Nanobody edits against olivetolic acid cyclase

The target is olivetolic acid cyclase from Cannabis sativa: MAVKHLIVLKFKDEITEAQKEEFFKTYVNLVNIIPAMKDVYWGKDVTQKNKEEGYTHIVEVTFESVETIQDYIIHPAHVGFGDVYRSFWEKLLIFDYTPRK

The starting nanobody, numbered sequentially along its chain: DVQLVESGGGLVQPGGSLRLSCAASESLSNLLMIAWYRQGPGEQRELVAVITLTLITKYADSVKGRFTISRDNAKNMVYLLMSNLRPEDTAVYYCNRFYQGPWGQGTQVTVSS

Backbone model:
């Protein structure tokens, strides 16, 4: 059963637009490195209905199962991405769900 | 496909310095994170240093304070400046995209008196 991995994030105020572009391009490229990752999309909040919470961006990744998320979590490229970029975000909100109609 | 070609290795005495070069076949602005790795005799390849497009750097503990990674996007070059070299730094050094192949031939660094 496919699982959607959502990451909603707020960047620290000092992070530039160029650095945000690098962040997302680098994250998206993990799909070429980590076999568990299927499809990656990201975007900026266009309606800002929750702007008081400060979150501005979202990432969506598809996994084949909850178990393959663990493969991604421990993968050296994912760990290394975190080591380089964890200082960019002020806070994250993560949801993993199985899509239903 | 992108090619990254390493050069600048050689024989150096302990305490010496050496600068490795990595020439990219296409614009570095397309190559996000670039890393130097090394592989000693009978060892597995290990990450040494990484640099991002916006110049964020990270280093293995074993080389921190002695090695400096840099990139010159205008010249499509990435460099590894190695200072205060030790015999345990002896290895074939590889430049590549972060945790991606294929690997080049590398450049041999030998630290010996």
């Amino acid at each position: 059963m496919a699982v959607k991995h959502l990451i909603v994030l707020k960047f620290k105020d000092e992070i530039t637009e160029a650095q945000k572009e690098e962040f997302f391009k680098t994250y998206v490229n993990l799909v070429n490195i980590i076999p568990a990752m299927k499809d990656v999309y990201w975007g900026k909040d266009v309606t800002q209905k929750n702007k008081e919470e400060g979150y501005t961006h979202i990432v969506e990744v598809t996994f084949e199962s909850v178990e393959t998320i663990q493969d991604y979590i421990i993968h050296p490229a994912h760990v290394g991405f975190g080591d380089v970029y964890r200082s960019f975000w002020e806070k994250l909100l993560i949801f993993d769900y199985t899509p239903r109609k | 496909d992108v090619q990254l070609v390493e050069s600048g290795g050689g024989l150096v005495q302990p305490g010496g310095s050496l600068r490795l070069s990595c020439a990219a076949s296409e614009s570095l602005s397309n190559l996000l994170m670039i890393a130097w790795y090394r592989q000693g005799p009978g060892e597995q390849r290990e990450l040494v240093a990484v640099i991002t497009l916006t110049l964020i750097t990270k280093y293995a503990d074993s080389v921190k304070g002695r090695f400096t990674i840099s990139r010159d996007n205008a010249k499509n070059m990435v460099y590894l400046l190695m200072s205060n070299l030790r015999p345990e730094d002896t290895a074939v050094y590889y430049c590549n995209r972060f945790y991606q192949g294929p690997w080049g031939q590398g450049t041999q660094v030998t630290v010996s008196s």

All structures and binding effects here are predictions from computer models, not measurements.

1. Q: What does T54N do in the binder's CDR2 loop? A: The variant scores below the starting baseline. Asn54 keeps threonine's hydrogen bonds and packing with target Glu22 but no longer rests against target Gln19. That lost contact may account for the drop.

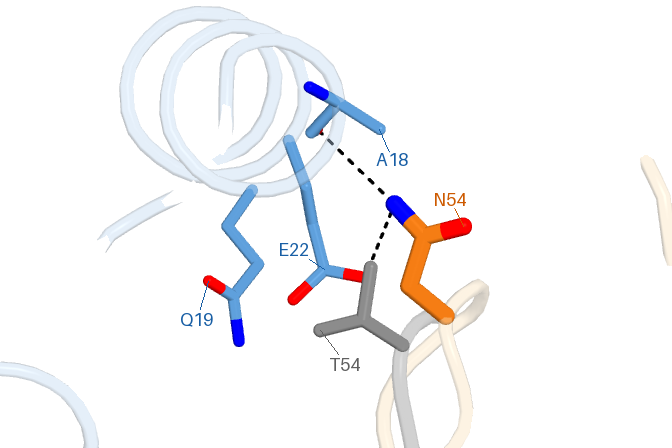
T54N near target Gln19 and Glu22, with the old side chain gray, the new one orange and target residues blue. Only one of the repeated predictions is pictured each time, with dashes for its possible hydrogen bonds; the text counts only contacts that most of the models share.

2. Q: How does L53R in CDR2 fare together with Y99P in CDR3? A: Predicted affinity is far lower, and no reliable binding arrangement emerges. In the baseline, Leu53's backbone hydrogen-bonds to target Glu22, while Tyr99 lies against target Pro76 and Ala77. Burying a charge or replacing a broad ring with rigid proline could each be costly.

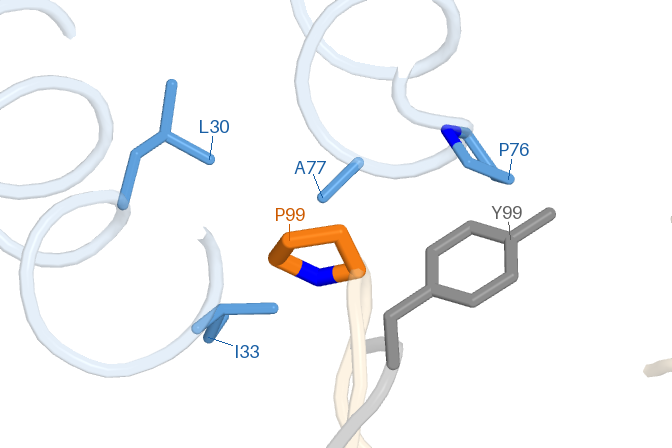
Y99P beside target Ile33, Pro76 and Ala77.

3. Q: What about K58M in CDR2 with Y99T? A: This variant ranks lower. Lys58 hydrogen-bonds to the backbone of target Asp83 and touches Val84, whereas methionine, lacking a donor, only rests on Asp83. Thr99 keeps target Ala77 but loses Pro76, and binder Gln100 loses its hydrogen bond to target Asn29. Either edit could be responsible.

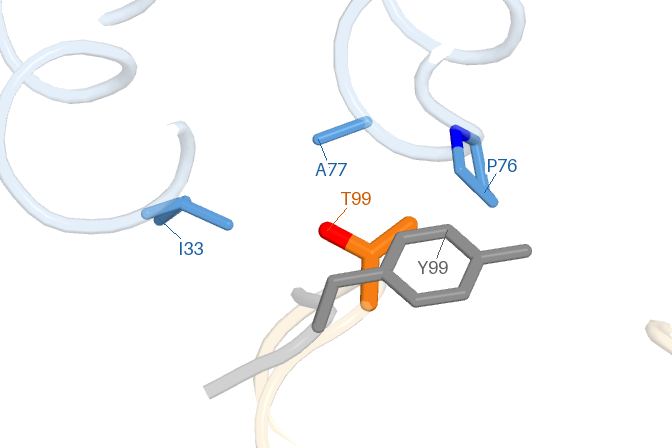
Y99T with target Ile33, Pro76 and Ala77.

4. Q: What follows from T52R in CDR2? A: The variant is predicted to bind far more weakly, with no dependable placement on the target. Thr52 hydrogen-bonds to target Glu22. Arginine could in principle pair with that acid, but is probably too long for the space.

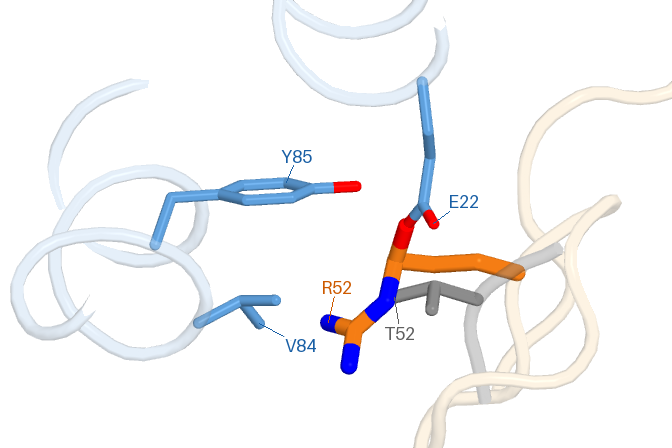
T52R near target Glu22, Val84 and Tyr85.

5. Q: What happens when F98Y adds a hydroxyl in CDR3? A: It comes out ahead in the prediction and becomes the baseline. The ring still sits on target Ala77 and Gly80, and now hydrogen-bonds to the backbone of Ala77 and Phe81. Binder Tyr99 also gains contact with target Ile33. The hydroxyl likely anchors the loop without sacrificing packing.

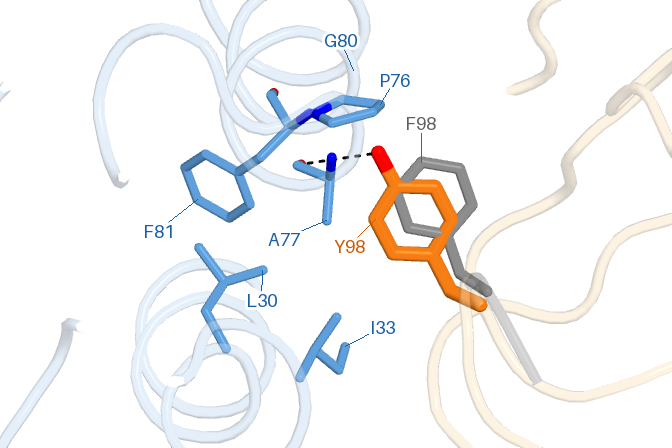
F98Y among target Ala77, Gly80 and Phe81.

6. Q: How do T52N and K58R fare together? A: The pair scores above the baseline, and both edits carry forward. Asn52 keeps the hydrogen bond to target Glu22, adds one to Tyr85, and nestles against Val84 and Tyr85. Arg58 trades lysine's backbone hydrogen bond for a salt bridge with target Asp83, lying across Gly80, Asp83 and Val84. Binder Met33 gains target Tyr85, though binder Thr54 lets go of Glu22. The gains apparently outweigh that loss, but neither edit can be credited alone.

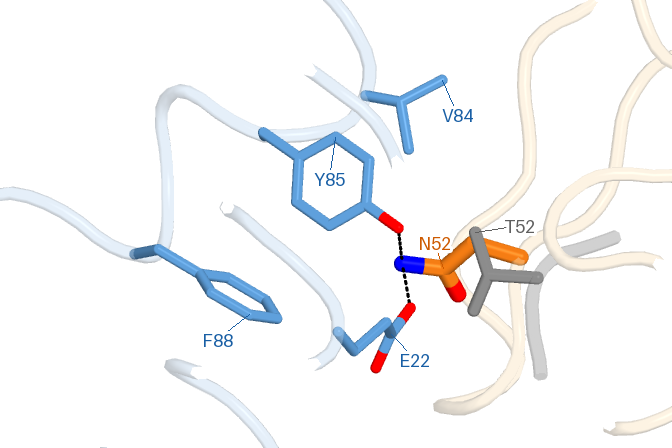
T52N with target Glu22, Val84, Tyr85 and Phe88.

7. Q: What if N52T and Y98F restore the original residues at those positions? A: The variant ranks far lower. Thr52 contacts target Glu22 but gives up Val84 and Tyr85, and Phe98 loses the hydrogen bonds to the target backbone. Binder Thr54 regains Glu22, evidently too little compensation. Retaining Arg58 is not enough to hold the baseline's standing.

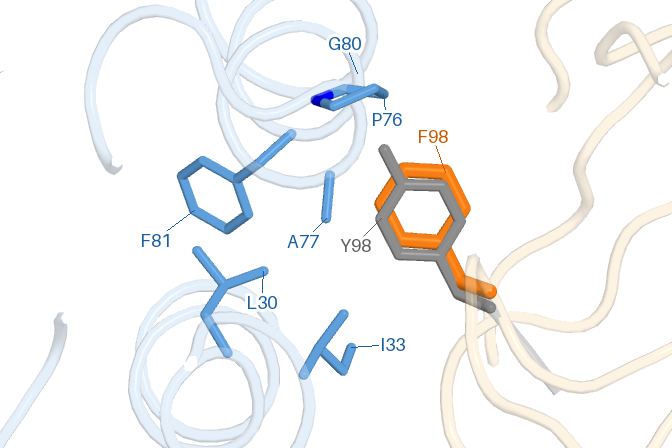
Y98F near target Ala77, Gly80 and Phe81.

8. Q: Where does L53H with Y98L land? A: It falls far behind in the prediction, and the binder shifts on the target. His53 loses leucine's hold on target Glu22 and only grazes Val84. Leu98 leaves tyrosine's site at target Ala77, Gly80 and Phe81 for Thr26, Asn29 and Ile33. Binder Asn52 also loses its hydrogen bond to Glu22. The new contacts seem a poor exchange, whichever edit drives the shift.

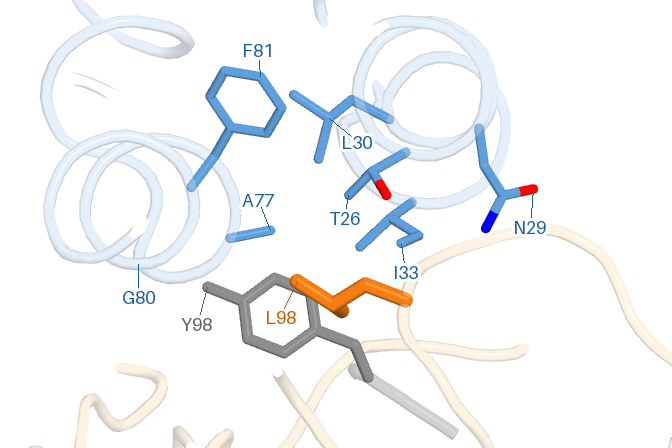
Y98L with target Thr26, Asn29, Ile33 and Ala77.

9. Q: What does L32Y do in CDR1? A: Predicted affinity is about the same, so Leu32 stays. Tyrosine keeps leucine's contact with target Lys25 and adds Glu22, yet the extra packing brings no clear benefit.

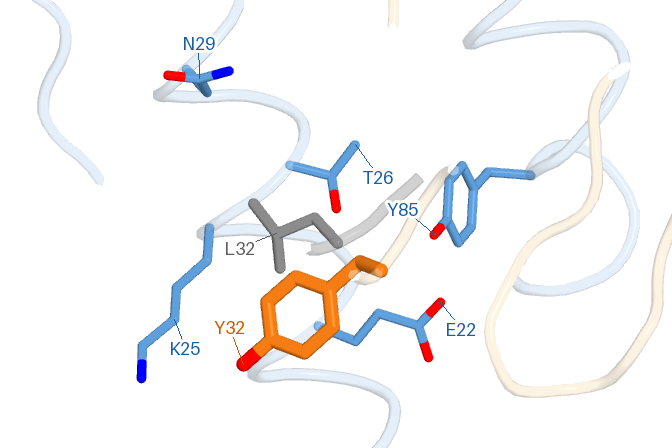
L32Y beside target Glu22 and Lys25.

10. Q: How does Y99Q fare? A: The variant scores far below the baseline and has no trustworthy modelled position. Tyr99 covers target Ile33, Pro76 and Ala77. A flexible, polar glutamine is probably a poor match for this nonpolar patch.

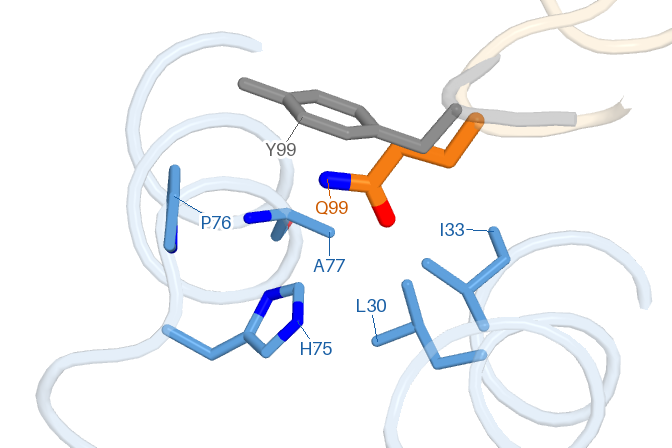
Y99Q laid onto the earlier design's pose, near target Ile33, Pro76 and Ala77.

11. Q: What about T54K with Y98H? A: Predicted binding is much weaker, and the arrangement of the complex is uncertain. In the baseline, Thr54 touches target Gln19 and Tyr98 bonds to the backbone of target Ala77 and Phe81. Histidine may be too short to replace those bonds, but lysine's effect cannot be separated out.

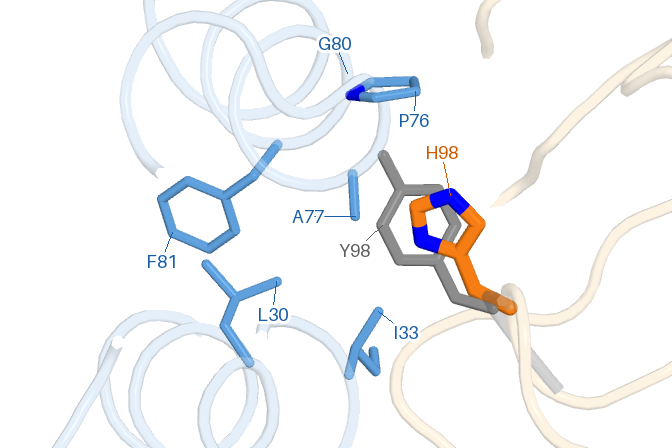
Y98H laid onto the earlier design's pose, near target Ala77, Gly80 and Phe81.

12. Q: What does V50E do in CDR2? A: It ranks far lower, with no convincing fit to the target. Val50 only brushes target Val84, so lost contact explains little. A charged carboxylate may be hard to accommodate beside that hydrophobic side chain.

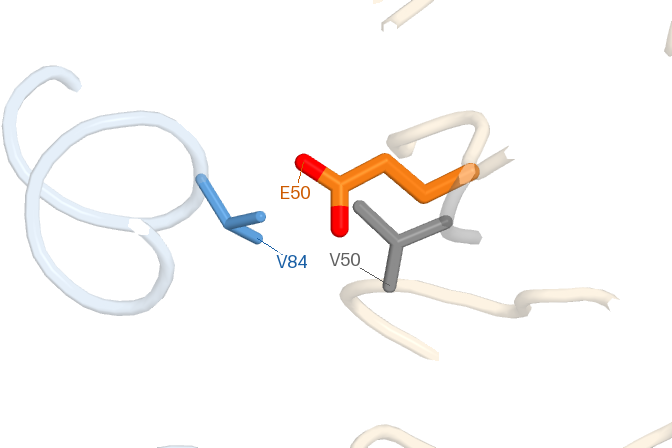
V50E next to target Val84.

13. Q: What happens when Y99G removes a side chain? A: Predicted affinity is far lower, and the model cannot place the binder with assurance. Glycine has nothing to lay against target Ile33, Pro76 and Ala77, and may loosen the loop. Together with Y99Q, this suggests the patch needs tyrosine's broad surface.

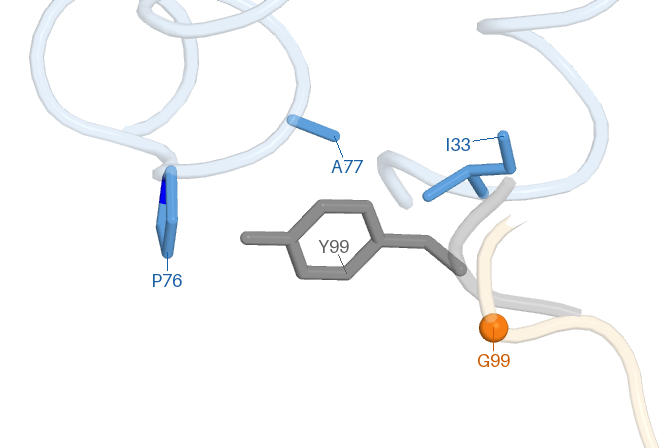
Y99G laid onto the earlier design's pose, with target Ile33, Pro76 and Ala77.

14. Q: How does T54Q compare? A: The variant is predicted to bind more tightly and becomes the baseline. Where threonine only touches target Gln19, Gln54 hydrogen-bonds to Gln19 and Glu22 and packs against both, plus Phe88. Meanwhile binder Asn52 loses its bond to Glu22, and binder Ile56 leaves Phe88. Glutamine's extra reach may explain why it helps where asparagine did not, although the baselines differ.

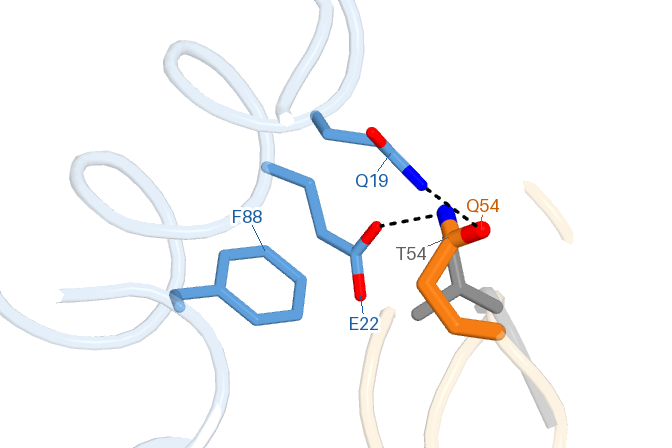
T54Q among target Gln19, Glu22 and Phe88.

15. Q: What follows from L53E? A: The variant comes out far behind in the prediction, without a credible binding geometry. Leu53 lies against target Glu22 and hydrogen-bonds to it through the backbone. Glutamate would sacrifice nonpolar packing and probably bring like charges together.

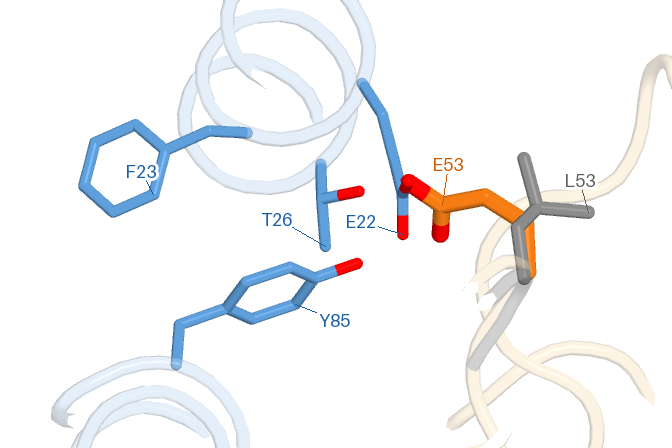
L53E laid onto the earlier design's pose, near target Glu22, Phe23, Thr26 and Tyr85.

16. Q: What do L32T and I34M do in CDR1? A: The variant scores about level with the baseline, and neither edit is kept. Thr32 retains target Lys25, touches Glu22 and hydrogen-bonds to Thr26, while binder Asn30 gains a backbone bond to Lys25. Position 34 makes no lasting target contact with either side chain. Binder Asn52 loses its hydrogen bond to target Tyr85 and binder Gln54 its packing on Glu22, so gains and losses may cancel.

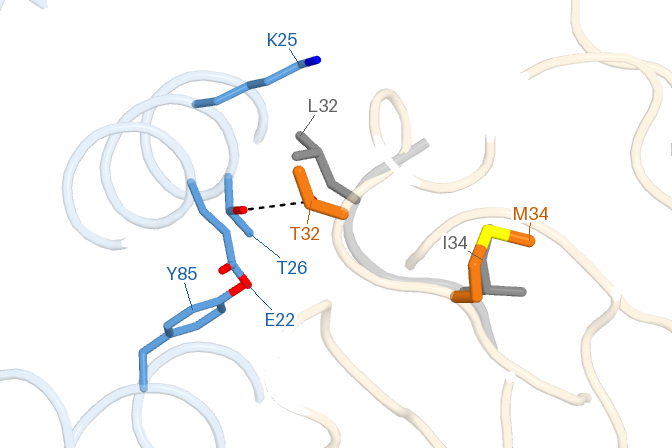
L32T and I34M, with target Glu22, Lys25, Thr26 and Tyr85.

The best design carries T52N, T54Q, K58R and F98Y, ranks far higher than the start, and has a confidently predicted interface: DVQLVESGGGLVQPGGSLRLSCAASESLSNLLMIAWYRQGPGEQRELVAVINLQLITRYADSVKGRFTISRDNAKNMVYLLMSNLRPEDTAVYYCNRYYQGPWGQGTQVTVSS

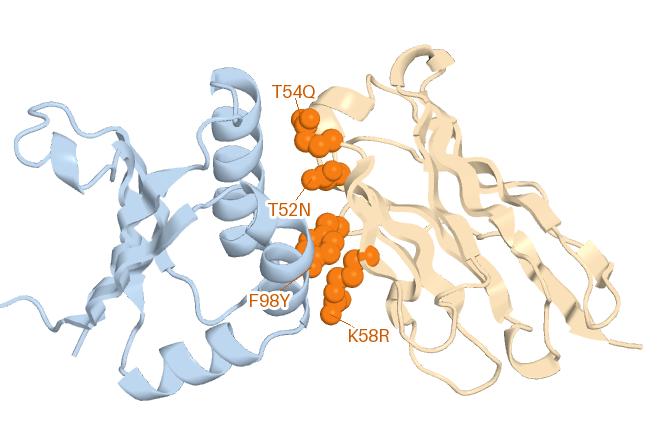
The whole final complex, with the target pale blue, the binder pale orange and side chains that differ from the start as orange spheres.

What does this helical target surface want? In CDR3, the predictions favor tyrosine at 98 to bond with the backbone of target Ala77 and Phe81, and tyrosine at 99 to cover Ile33, Pro76 and Ala77. In CDR2, they favor leucine at 53 against target Glu22 and a long, neutral amide at 54 spanning Gln19 and Glu22. They also favor, as a pair, a compact amide at 52 near target Tyr85 and arginine at 58 opposite Asp83.

Binder Met33 and Ile56 supply nonpolar packing around target Val84, and binder Gln100 bonds to target Asn29, though none was varied. Position 32 appears tolerant. The predictions argue against acids at 50 or 53, arginine at 52, and trading either CDR3 tyrosine for a smaller side chain.